User: The target is an archaeal protein containing a ribosomal protein eL8/eL30/eS12/Gadd45 domain, and the chain shown may be one domain of something longer. The binder is a nanobody of 122 residues.

Target sequence: MAEQVSVAELKKVLKGDKVVIGTQRTLKELKRGAVERVFVTANCPASVEADIDHYSRLSGAEKVKLSLPNEELGVICKKPFSISVVSLLKA

Starting nanobody sequence: QVQLQESGGGLVQAGGSLRLSCAASGNIYSIIGMGWYRQAPGKERELVAGINEDGVPRYADSVKGRFTISRDNAKNTVYLQMNSLKPEDTAVYYCAVSAVLPSDLSRLYSYWGQGTQVTVSS

Predicted structure:
């Protein structure tokens, strides 16, 4: 069960090192066992979230379900597109 | 180095259509997302449309139902189909691309086109 992460806490995480933005890079790193924590948005597409769930469980990465939608995560990242997945890589 | 080639702008009468293209070339590992902003004289730059790596589009409220964004991943190209154009759509349209490069896989790089003028006459 993932705890809710505030927007302020998320912005702090996004400024740190070893942040991966996007679904495909996150899945690649999950398959390599390189992900410490993965964040998915409230409206992450079901097929994407299912893949994230699968590889997070296999690799032991922590999955966090954000309360905000992917359009807002895109705005937070200052991008014109929606962002459904962000991950933190292991140190 | 990544280069953006924009095309498709011009002058069109109200109610008409234009299709903008933006092709990214260079040594690119992956493209996370692409989109368009626009800026009219004396106004702030605003989001028009974007499309992410999963093919999910996003539109500003002012263009929903009239504009369609799409991408061709094989060509690293984004398209903006603009229908039912209005004089208020007149602006310089800027392509924006977010990419990962082989030179530094830990960074997400932002690239901007030079801008394409779209003018809609009444």
């Amino acid at each position: 069960m993932a705890e809710q992460v505030s927007v302020a806490e998320l912005k702090k995480v996004l400024k740190g090192d070893k942040v991966v933005i996007g679904t495909q890079r996150t899945l690649k790193e999950l398959k390599r066992g390189a992900v410490e924590r993965v964040f998915v948005t409230a409206n992450c597409p079901a097929s994407v979230e299912a893949d994230i769930d699968h590889y997070s469980r296999l690799s032991g990465a922590e999955k966090v379900k954000l309360s905000l939608p992917n359009e807002e995560l895109g705005v937070i990242c200052k991008k014109p597109f929606s962002i459904s997945v962000v991950s933190l890589l292991k140190a | 180095q990544v280069q953006l080639q924009e095309s498709g702008g011009g002058l069109v009468q109200a109610g008409g259509s234009l299709r903008l293209s933006c092709a990214a070339s260079g040594n690119i590992y992956s493209i996370i997302g692409m989109g368009w902003y626009r800026q009219a004289p004396g106004k702030e730059r605003e989001l028009v449309a974007g499309i992410n790596e999963d093919g999910v589009p996003r539109y500003a409220d002012s263009v929903k139902g009239r504009f369609t964004i799409s991408r061709d991943n094989a060509k690293n190209t984004v398209y903006l189909q603009m229908n039912s154009l209005k004089p208020e759509d007149t602006a310089v349209y800027y392509c924006a691309v977010s990419a990962v490069l082989p030179s530094d896989l830990s960074r997400l790089y932002s690239y901007w086109g030079q801008g394409t003028q779209v003018t809609v006459s009444s």

Where on the target does the nanobody sit?

Reply: On a compact patch built from several segments. Ile21, Gly22, Thr23, Gln24, Arg25 and Lys28 form one side, Glu71 and Val75 lie on a helix, and a loop runs from Lys78 through Lys79, Pro80 and Phe81 to Ser82. Pro45 and Val48 are at the edge. The patch is rich in positive charge, with Glu71 as an acidic spot and Phe81, Pro80 and Ile21 as greasy ones. Residues are counted straight along each chain, not by an antibody scheme. Structures and binding effects here are all computed predictions; none has been measured.

User: Start with Ser106Phe, in CDR3. The baseline is the starting nanobody, whose Ser106 lies near the target's Val19 and Arg25 without real contact. Should this edit be avoided?

Reply: Not necessarily; predicted binding is about the same, and the baseline stays. Phe106 rests against the target's Lys18, Val20 and Leu89, and the binder's Asn52 and Asp54 pick up extra contacts. Against that, the binder's Arg58 loses its hydrogen bond to the backbone of Glu71. The gains and losses may roughly cancel.

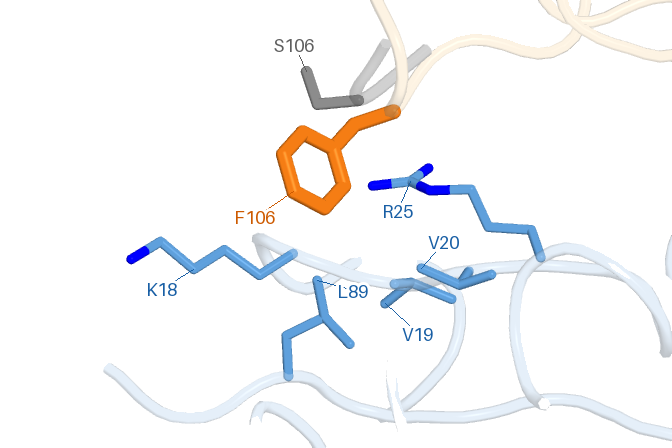
Ser106Phe in close-up, with the old side chain gray, the new one orange, and target residues Lys18, Val19, Val20, Arg25 and Leu89 blue. These views use one predicted model apiece and draw its polar contacts as dashes; the description keeps to bonds found in a majority of the models.

User: Next is Ser110Trp, also in CDR3. Ser110 hydrogen-bonds to the target's Lys79. Would the edit help or hurt the predicted interaction?

Reply: Hurt, and by a large margin in the predictions, so the baseline stays. The model no longer settles on a dependable placement for the nanobody, which leaves no new contacts to read. A likely reason is size: tryptophan is far bulkier than serine, and it replaces a small polar group beside a lysine.

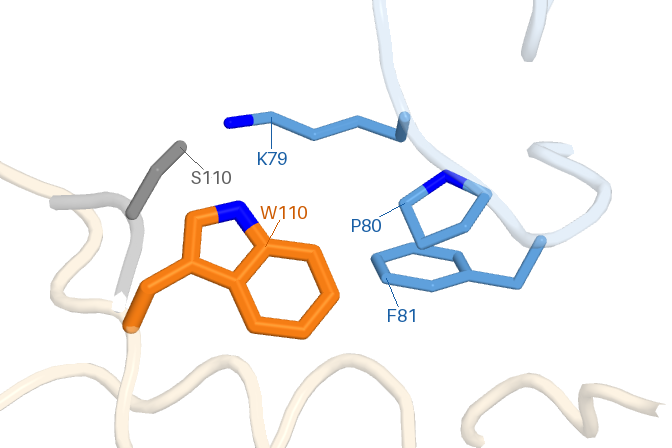
Ser110Trp in close-up, with target residues Lys79, Pro80 and Phe81.

User: Val56Asp, in CDR2: keep or toss, binding-wise? Val56 is close to the target's Pro45 but makes little of it.

Reply: Keep; predicted binding improves plainly, and this mutant becomes the baseline. Asp56 has no lasting contact with the target, so the contacts don't explain the gain. What can be said is that a greasy side chain was doing little here, and an acidic one is predicted to serve better.

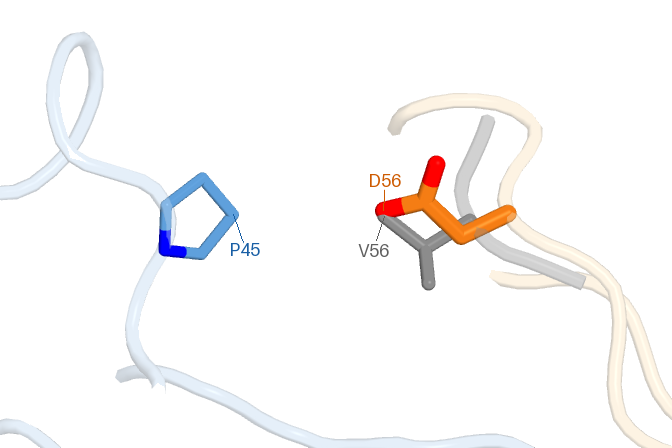
Val56Asp in close-up, with target residue Pro45.

User: With Asp56 in the baseline, take Asn52Met in CDR2. Asn52 lies against the target's Phe81, and its side chain hydrogen-bonds to the backbone of Ser82. Should the edit be avoided?

Reply: Yes, predicted binding drops sharply, and the baseline stays. The model finds no placement it can trust, so the new contacts are unknown. Methionine is similar in size to asparagine but lacks its polar amide, so losing the hydrogen bond to Ser82 is a plausible cause.

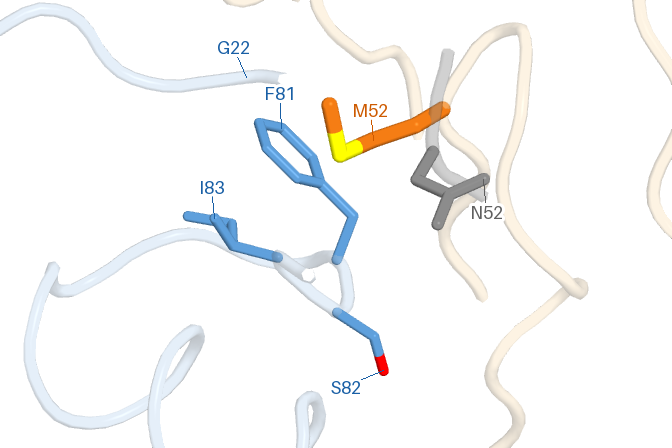
Asn52Met in close-up, with target residues Gly22, Phe81, Ser82 and Ile83.

User: Would Ile32Asn, in CDR1, help or hurt the modelled interaction? Ile32 makes a greasy contact with the target's Phe81.

Reply: Hurt; predicted binding is plainly worse, and the baseline stays. Asn32 hydrogen-bonds to the backbone of the target's Ile21, but the contact with Phe81 is gone. It seems that one new polar contact doesn't repay the loss of a hydrophobic side chain next to an aromatic ring.

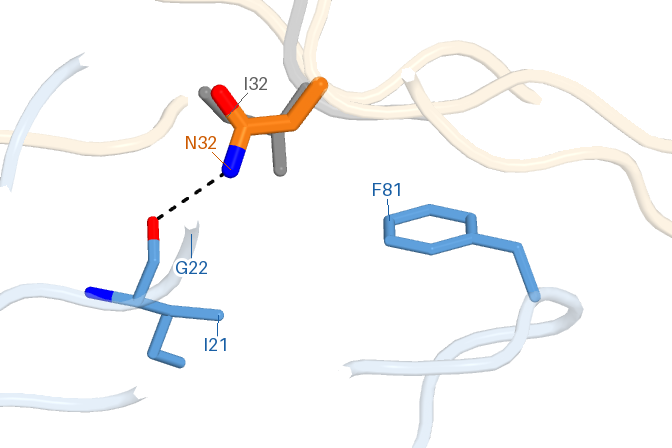
Ile32Asn in close-up, with target residues Ile21, Gly22 and Phe81.

User: Ser98Asp, in CDR3: keep or toss, binding-wise? Ser98 sits against Phe81, and the target's Lys79 is nearby.

Reply: Toss; predicted binding worsens plainly, and the baseline stays. That is instructive, because Asp98 does form a salt bridge with Lys79 and still touches Phe81. The binder's Arg58 also changes partners, gaining a salt bridge with Glu71 and a hydrogen bond to the backbone of Lys79 while losing the one to the backbone of Glu71. On paper the contacts look richer, so they don't explain the result.

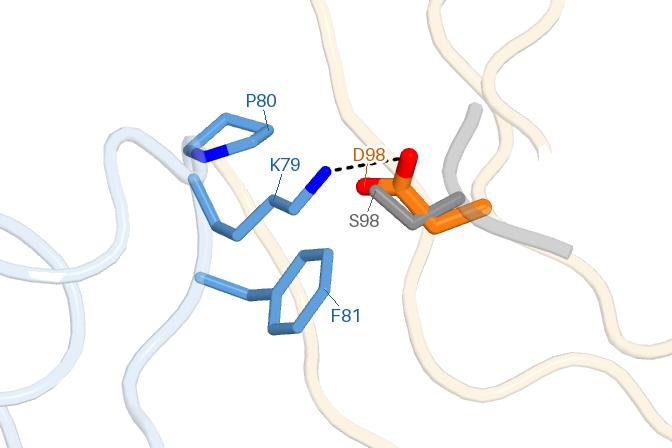
Ser98Asp in close-up, with target residues Lys79, Pro80 and Phe81.

User: Ala96Ser is a small edit in CDR3. Ala96 only just reaches the target's Pro80. Should it be avoided?

Reply: Not necessarily; it's predicted to be neutral, and the baseline stays. Ser96 is in the same marginal position by Pro80. The two side chains differ by little more than a hydroxyl, and that group finds no partner on the target, which fits the lack of change.

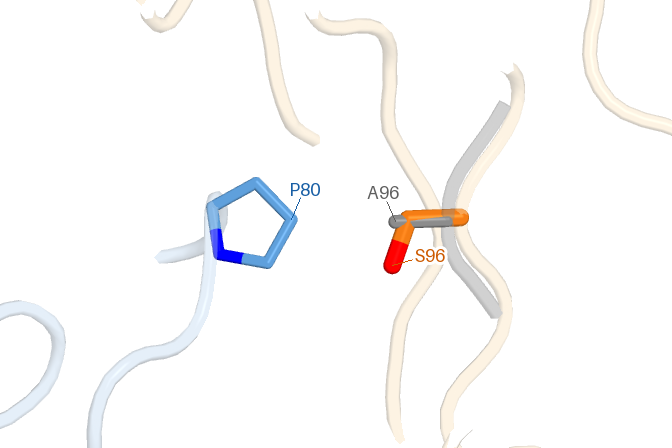
Ala96Ser in close-up, with target residue Pro80.

User: Ser110Trp again, this time on the baseline that carries Asp56. Ser110 still hydrogen-bonds to Lys79. Would it help or hurt the predicted interaction now?

Reply: Hurt, and again badly in the predictions; the baseline stays. As before, the model gives no reliable placement, so there are no contacts to describe. The aspartate at 56 doesn't rescue the mutant, and the bulk of tryptophan remains the likeliest problem.

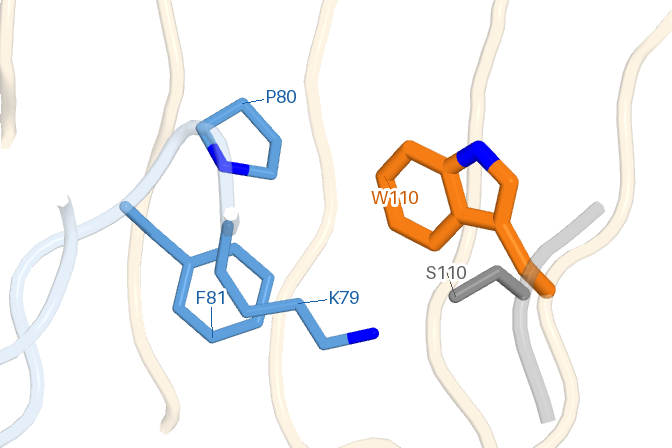
Ser110Trp on the Asp56 baseline, with target residues Lys79, Pro80 and Phe81.

User: Ser98Lys puts the opposite charge where aspartate was tried. Ser98 sits against Phe81. Keep or toss, binding-wise?

Reply: Toss; predicted binding is plainly worse, and the baseline stays. The nanobody is placed differently on the target, and Lys98 now lies against Val75 rather than Phe81. Since an acid and a base both do worse here, charge alone is not a good explanation. More likely the spot prefers a small, uncharged side chain.

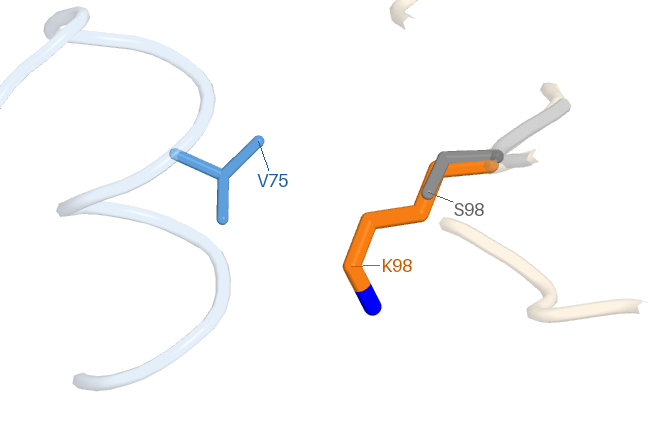
Ser98Lys in close-up, with the old nanobody laid onto the new placement and target residue Val75 drawn.

User: Gly33Asn is in CDR1. Gly33 has no side chain and only just meets the target's Phe81. Should the edit be avoided?

Reply: Yes, predicted binding drops by a large margin, and the baseline stays. Asn33 gains contact with Phe81, but the whole nanobody shifts. Its framework residues Tyr37 and Leu47 both lose their contact with the target's Pro80, while Tyr29 makes new contacts with Arg25 and Lys28. Any side chain is bigger than glycine's, so there is probably no spare room at this position.

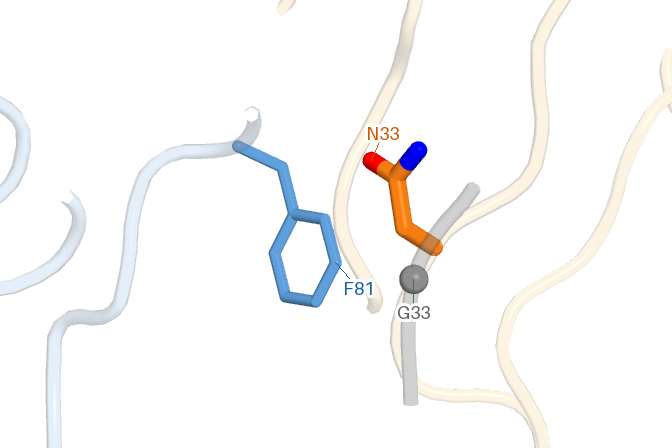
Gly33Asn in close-up, with target residue Phe81.

User: Would Leu105Tyr, in CDR3, help or hurt the modelled interaction? Leu105 hydrogen-bonds to the target's Arg25 through its own backbone.

Reply: Neither, really; predicted binding is about the same, and the baseline stays. Tyr105 keeps the backbone hydrogen bond to Arg25, and its larger aromatic side chain adds no lasting contact. That suggests the side chain matters little here.

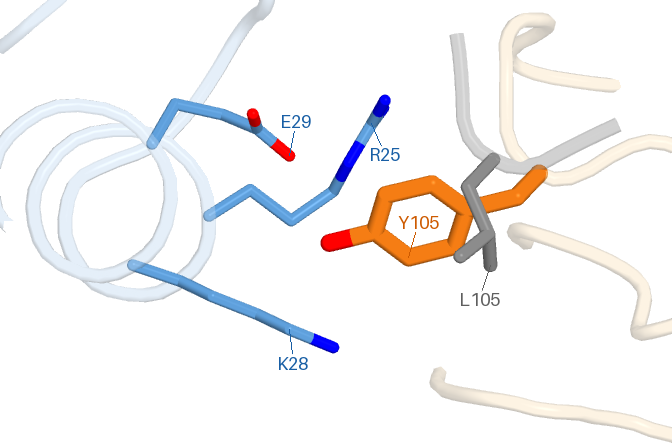
Leu105Tyr in close-up, with target residues Arg25, Lys28 and Glu29.

User: Tyr29Arg, in CDR1: keep or toss, binding-wise? Tyr29 hydrogen-bonds to the target's Lys28, so the edit sets one positive charge near another.

Reply: Keep; predicted binding improves plainly, and the baseline now carries both Asp56 and Arg29. Arg29 does end up close to Lys28, which should be unfavorable by itself. Elsewhere, the binder's Arg58 gains a salt bridge with Glu71, and the backbone of Ser106 gains a hydrogen bond to Arg25. Those may outweigh the repulsion, but the contacts leave the gain only partly explained.

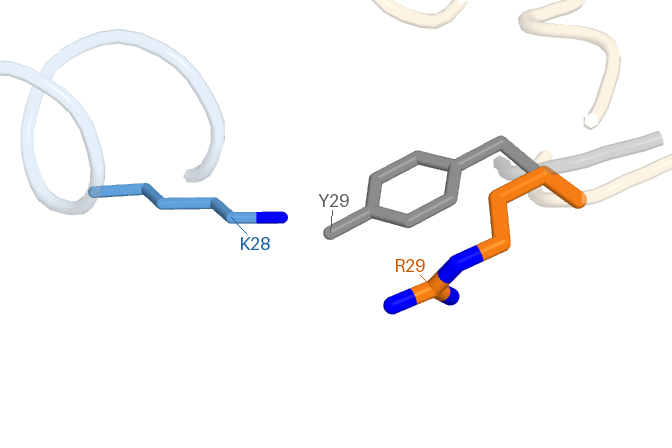
Tyr29Arg in close-up, with target residue Lys28.

User: Ser98Asp comes back on this new baseline, where Ser98 hydrogen-bonds to Lys79 as well as touching Phe81. Should it be avoided here?

Reply: Yes, predicted binding drops plainly again, and the baseline stays. Asp98 forms the same salt bridge with Lys79 and keeps Phe81, and Arg58 also touches Pro80. Serine already has a polar contact with Lys79, so the added charge may bring little that is new. Still, the contacts alone wouldn't have predicted a loss.

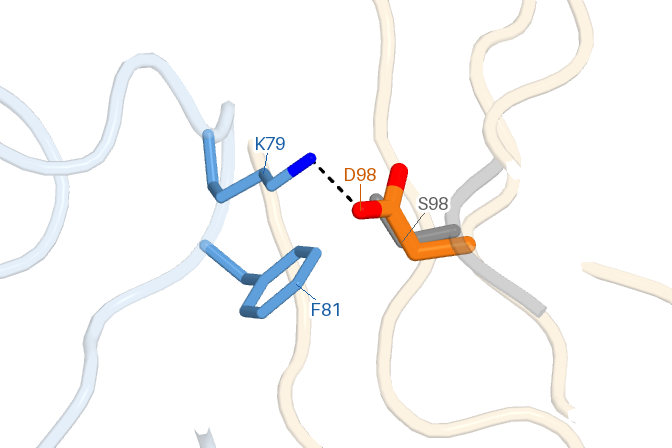
Ser98Asp on the baseline with Asp56 and Arg29, showing target residues Lys79 and Phe81.

User: Ser103Asp is also in CDR3, but Ser103 has no lasting contact with the target. Would the edit help or hurt the predicted interaction?

Reply: Neither, really; predicted binding is about the same, and the baseline stays. Asp103 makes no lasting contact either. A side chain that stays clear of the target can often change, even in charge, with little effect.

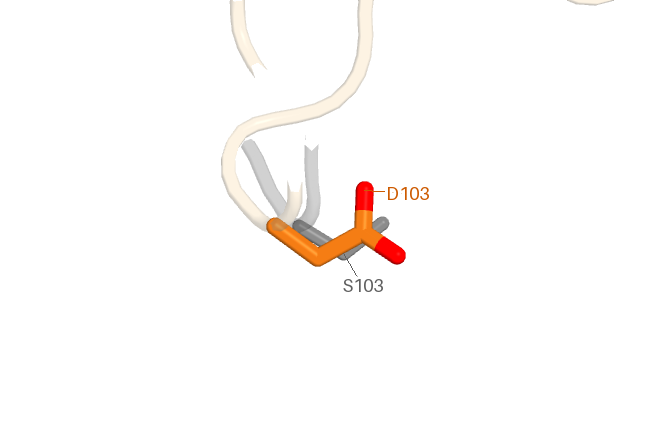
Ser103Asp in close-up, with no target residue near enough to be drawn.

User: Ser106Thr, then: keep or toss, binding-wise? In this baseline the backbone of Ser106 hydrogen-bonds to the target's Arg25.

Reply: Either. Predicted binding is essentially unaffected, and the baseline stays. Thr106 keeps the backbone hydrogen bond to Arg25. Threonine adds just one methyl group to serine, and phenylalanine was also neutral here on the starting design, so this position looks tolerant.

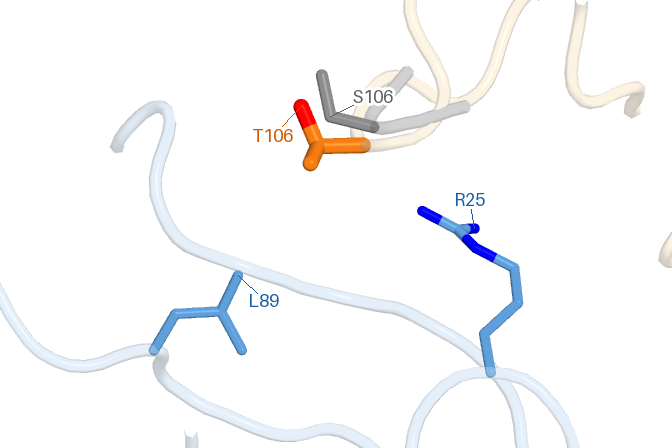
Ser106Thr in close-up, with target residues Arg25 and Leu89.

User: Glu53Asp, in CDR2, keeps the charge but shortens the side chain. Glu53 touches Gly22 and Thr23 and hydrogen-bonds to the backbone of Thr23 and Gln24. Should it be avoided?

Reply: Yes, predicted binding drops plainly, and the baseline stays. Asp53 holds on to the backbone of Gln24 and touches its side, but loses Gly22 and Thr23. The neighboring Asp54 takes up contact with Thr23, and the backbone hydrogen bond from Ser106 to Arg25 disappears. Aspartate is one carbon shorter, so reach is the likely shortfall.

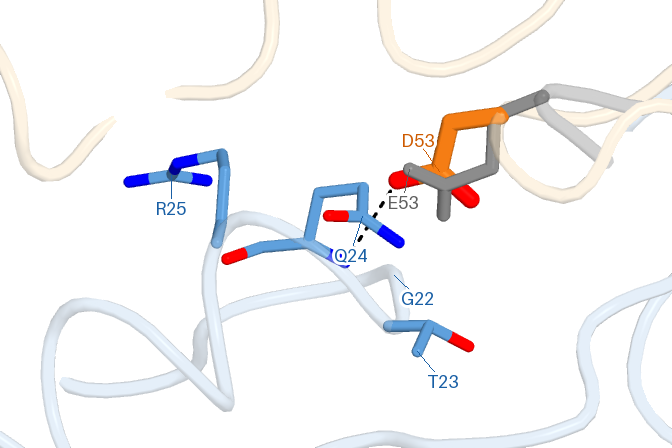
Glu53Asp in close-up, with target residues Gly22, Thr23, Gln24 and Arg25.

User: Would Leu105Pro help or hurt the modelled interaction? Leu105 still offers its backbone hydrogen bond to Arg25.

Reply: Neither, really; predicted binding is about the same, and the baseline stays. Pro105 is merely near Arg25, and the hydrogen bond is gone. As with tyrosine, the change has little effect, so this particular bond seems dispensable in the predictions.

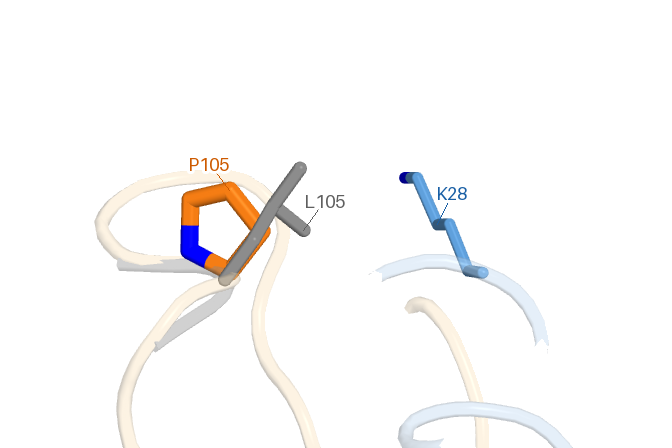
Leu105Pro in close-up, with target residue Lys28.

User: Leu108Ile, in CDR3, swaps one greasy side chain for another of equal size. Leu108 lies against the target's Ile21. Keep or toss, binding-wise?

Reply: Toss; predicted binding worsens plainly, and the baseline stays. Ile108 still touches Ile21, and Glu53 gains a contact with Gln24, but Arg58 loses its salt bridge with Glu71. Isoleucine branches closer to the backbone than leucine, so its different shape may fit less well.

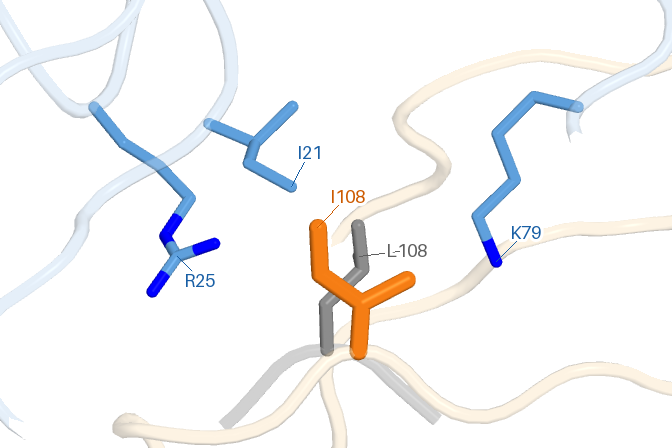
Leu108Ile in close-up, with target residues Ile21, Arg25 and Lys79.

User: Glu53Ser removes the charge at 53 and shortens the side chain further. Glu53 is still holding Gly22, Thr23 and the backbone of Gln24. Should this one be avoided?

Reply: Yes, predicted binding drops by a large margin, and the baseline stays. Ser53 has no lasting contact with the target, and Arg58 loses its salt bridge with Glu71 too. Serine is probably too short to replace glutamate, which agrees with the milder loss seen with aspartate.

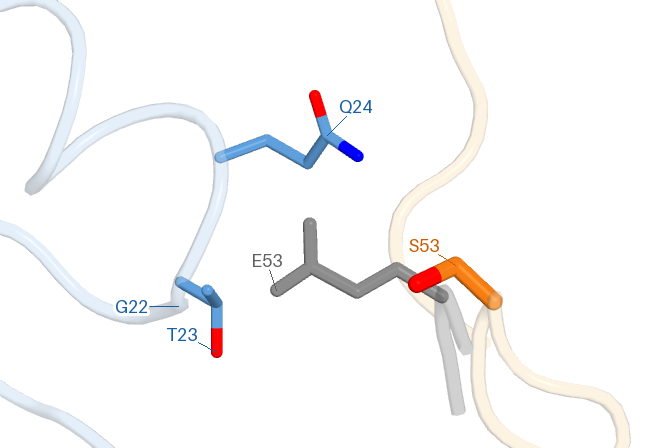
Glu53Ser in close-up, with target residues Gly22, Thr23 and Gln24.

User: Which design comes out on top?

Reply: The one carrying Val56Asp + Tyr29Arg. It is predicted to bind far better than the starting nanobody, though the modelled interface earns only moderate confidence.

Final nanobody sequence: QVQLQESGGGLVQAGGSLRLSCAASGNIRSIIGMGWYRQAPGKERELVAGINEDGDPRYADSVKGRFTISRDNAKNTVYLQMNSLKPEDTAVYYCAVSAVLPSDLSRLYSYWGQGTQVTVSS

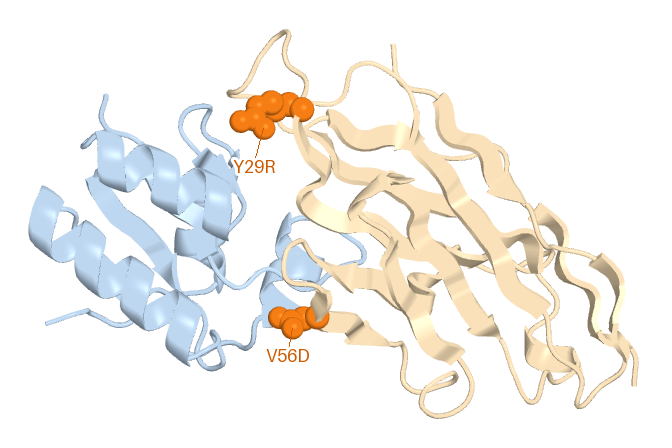
The whole final complex, with the target pale blue, the nanobody pale orange, and the changed side chains at 29 and 56 as orange spheres.

User: So what does this target want from a binder?

Reply: The predictions favor a CDR2 that grips the Gly22 to Gln24 stretch and Ser82. Position 53 needs a side chain that is both long and able to hydrogen-bond, as glutamate is; shorter ones lose ground. Position 52 favors a polar asparagine over a greasy methionine. Arg58 suits the acidic Glu71, though it was never varied itself, and its salt bridge alone doesn't guarantee a better prediction.

Around Phe81, position 32 favors a greasy side chain, position 33 favors glycine, and position 98 favors a small, uncharged residue, even with Lys79 inviting an acid. Position 110 favors a small polar residue beside Lys79, and tryptophan should be avoided there. Position 108 favors leucine against Ile21, even over isoleucine.

Aspartate at 56 and arginine at 29 are each favored over the original residue, but the contacts don't fully say why, so they are weaker grounds for a general rule. Positions 96, 103, 105 and 106 tolerated the edits tried, which makes them reasonable places to vary for other reasons. The broader lesson is to protect the side chains that fit closely, and not to assume that an added contact, or even a salt bridge, means better predicted binding.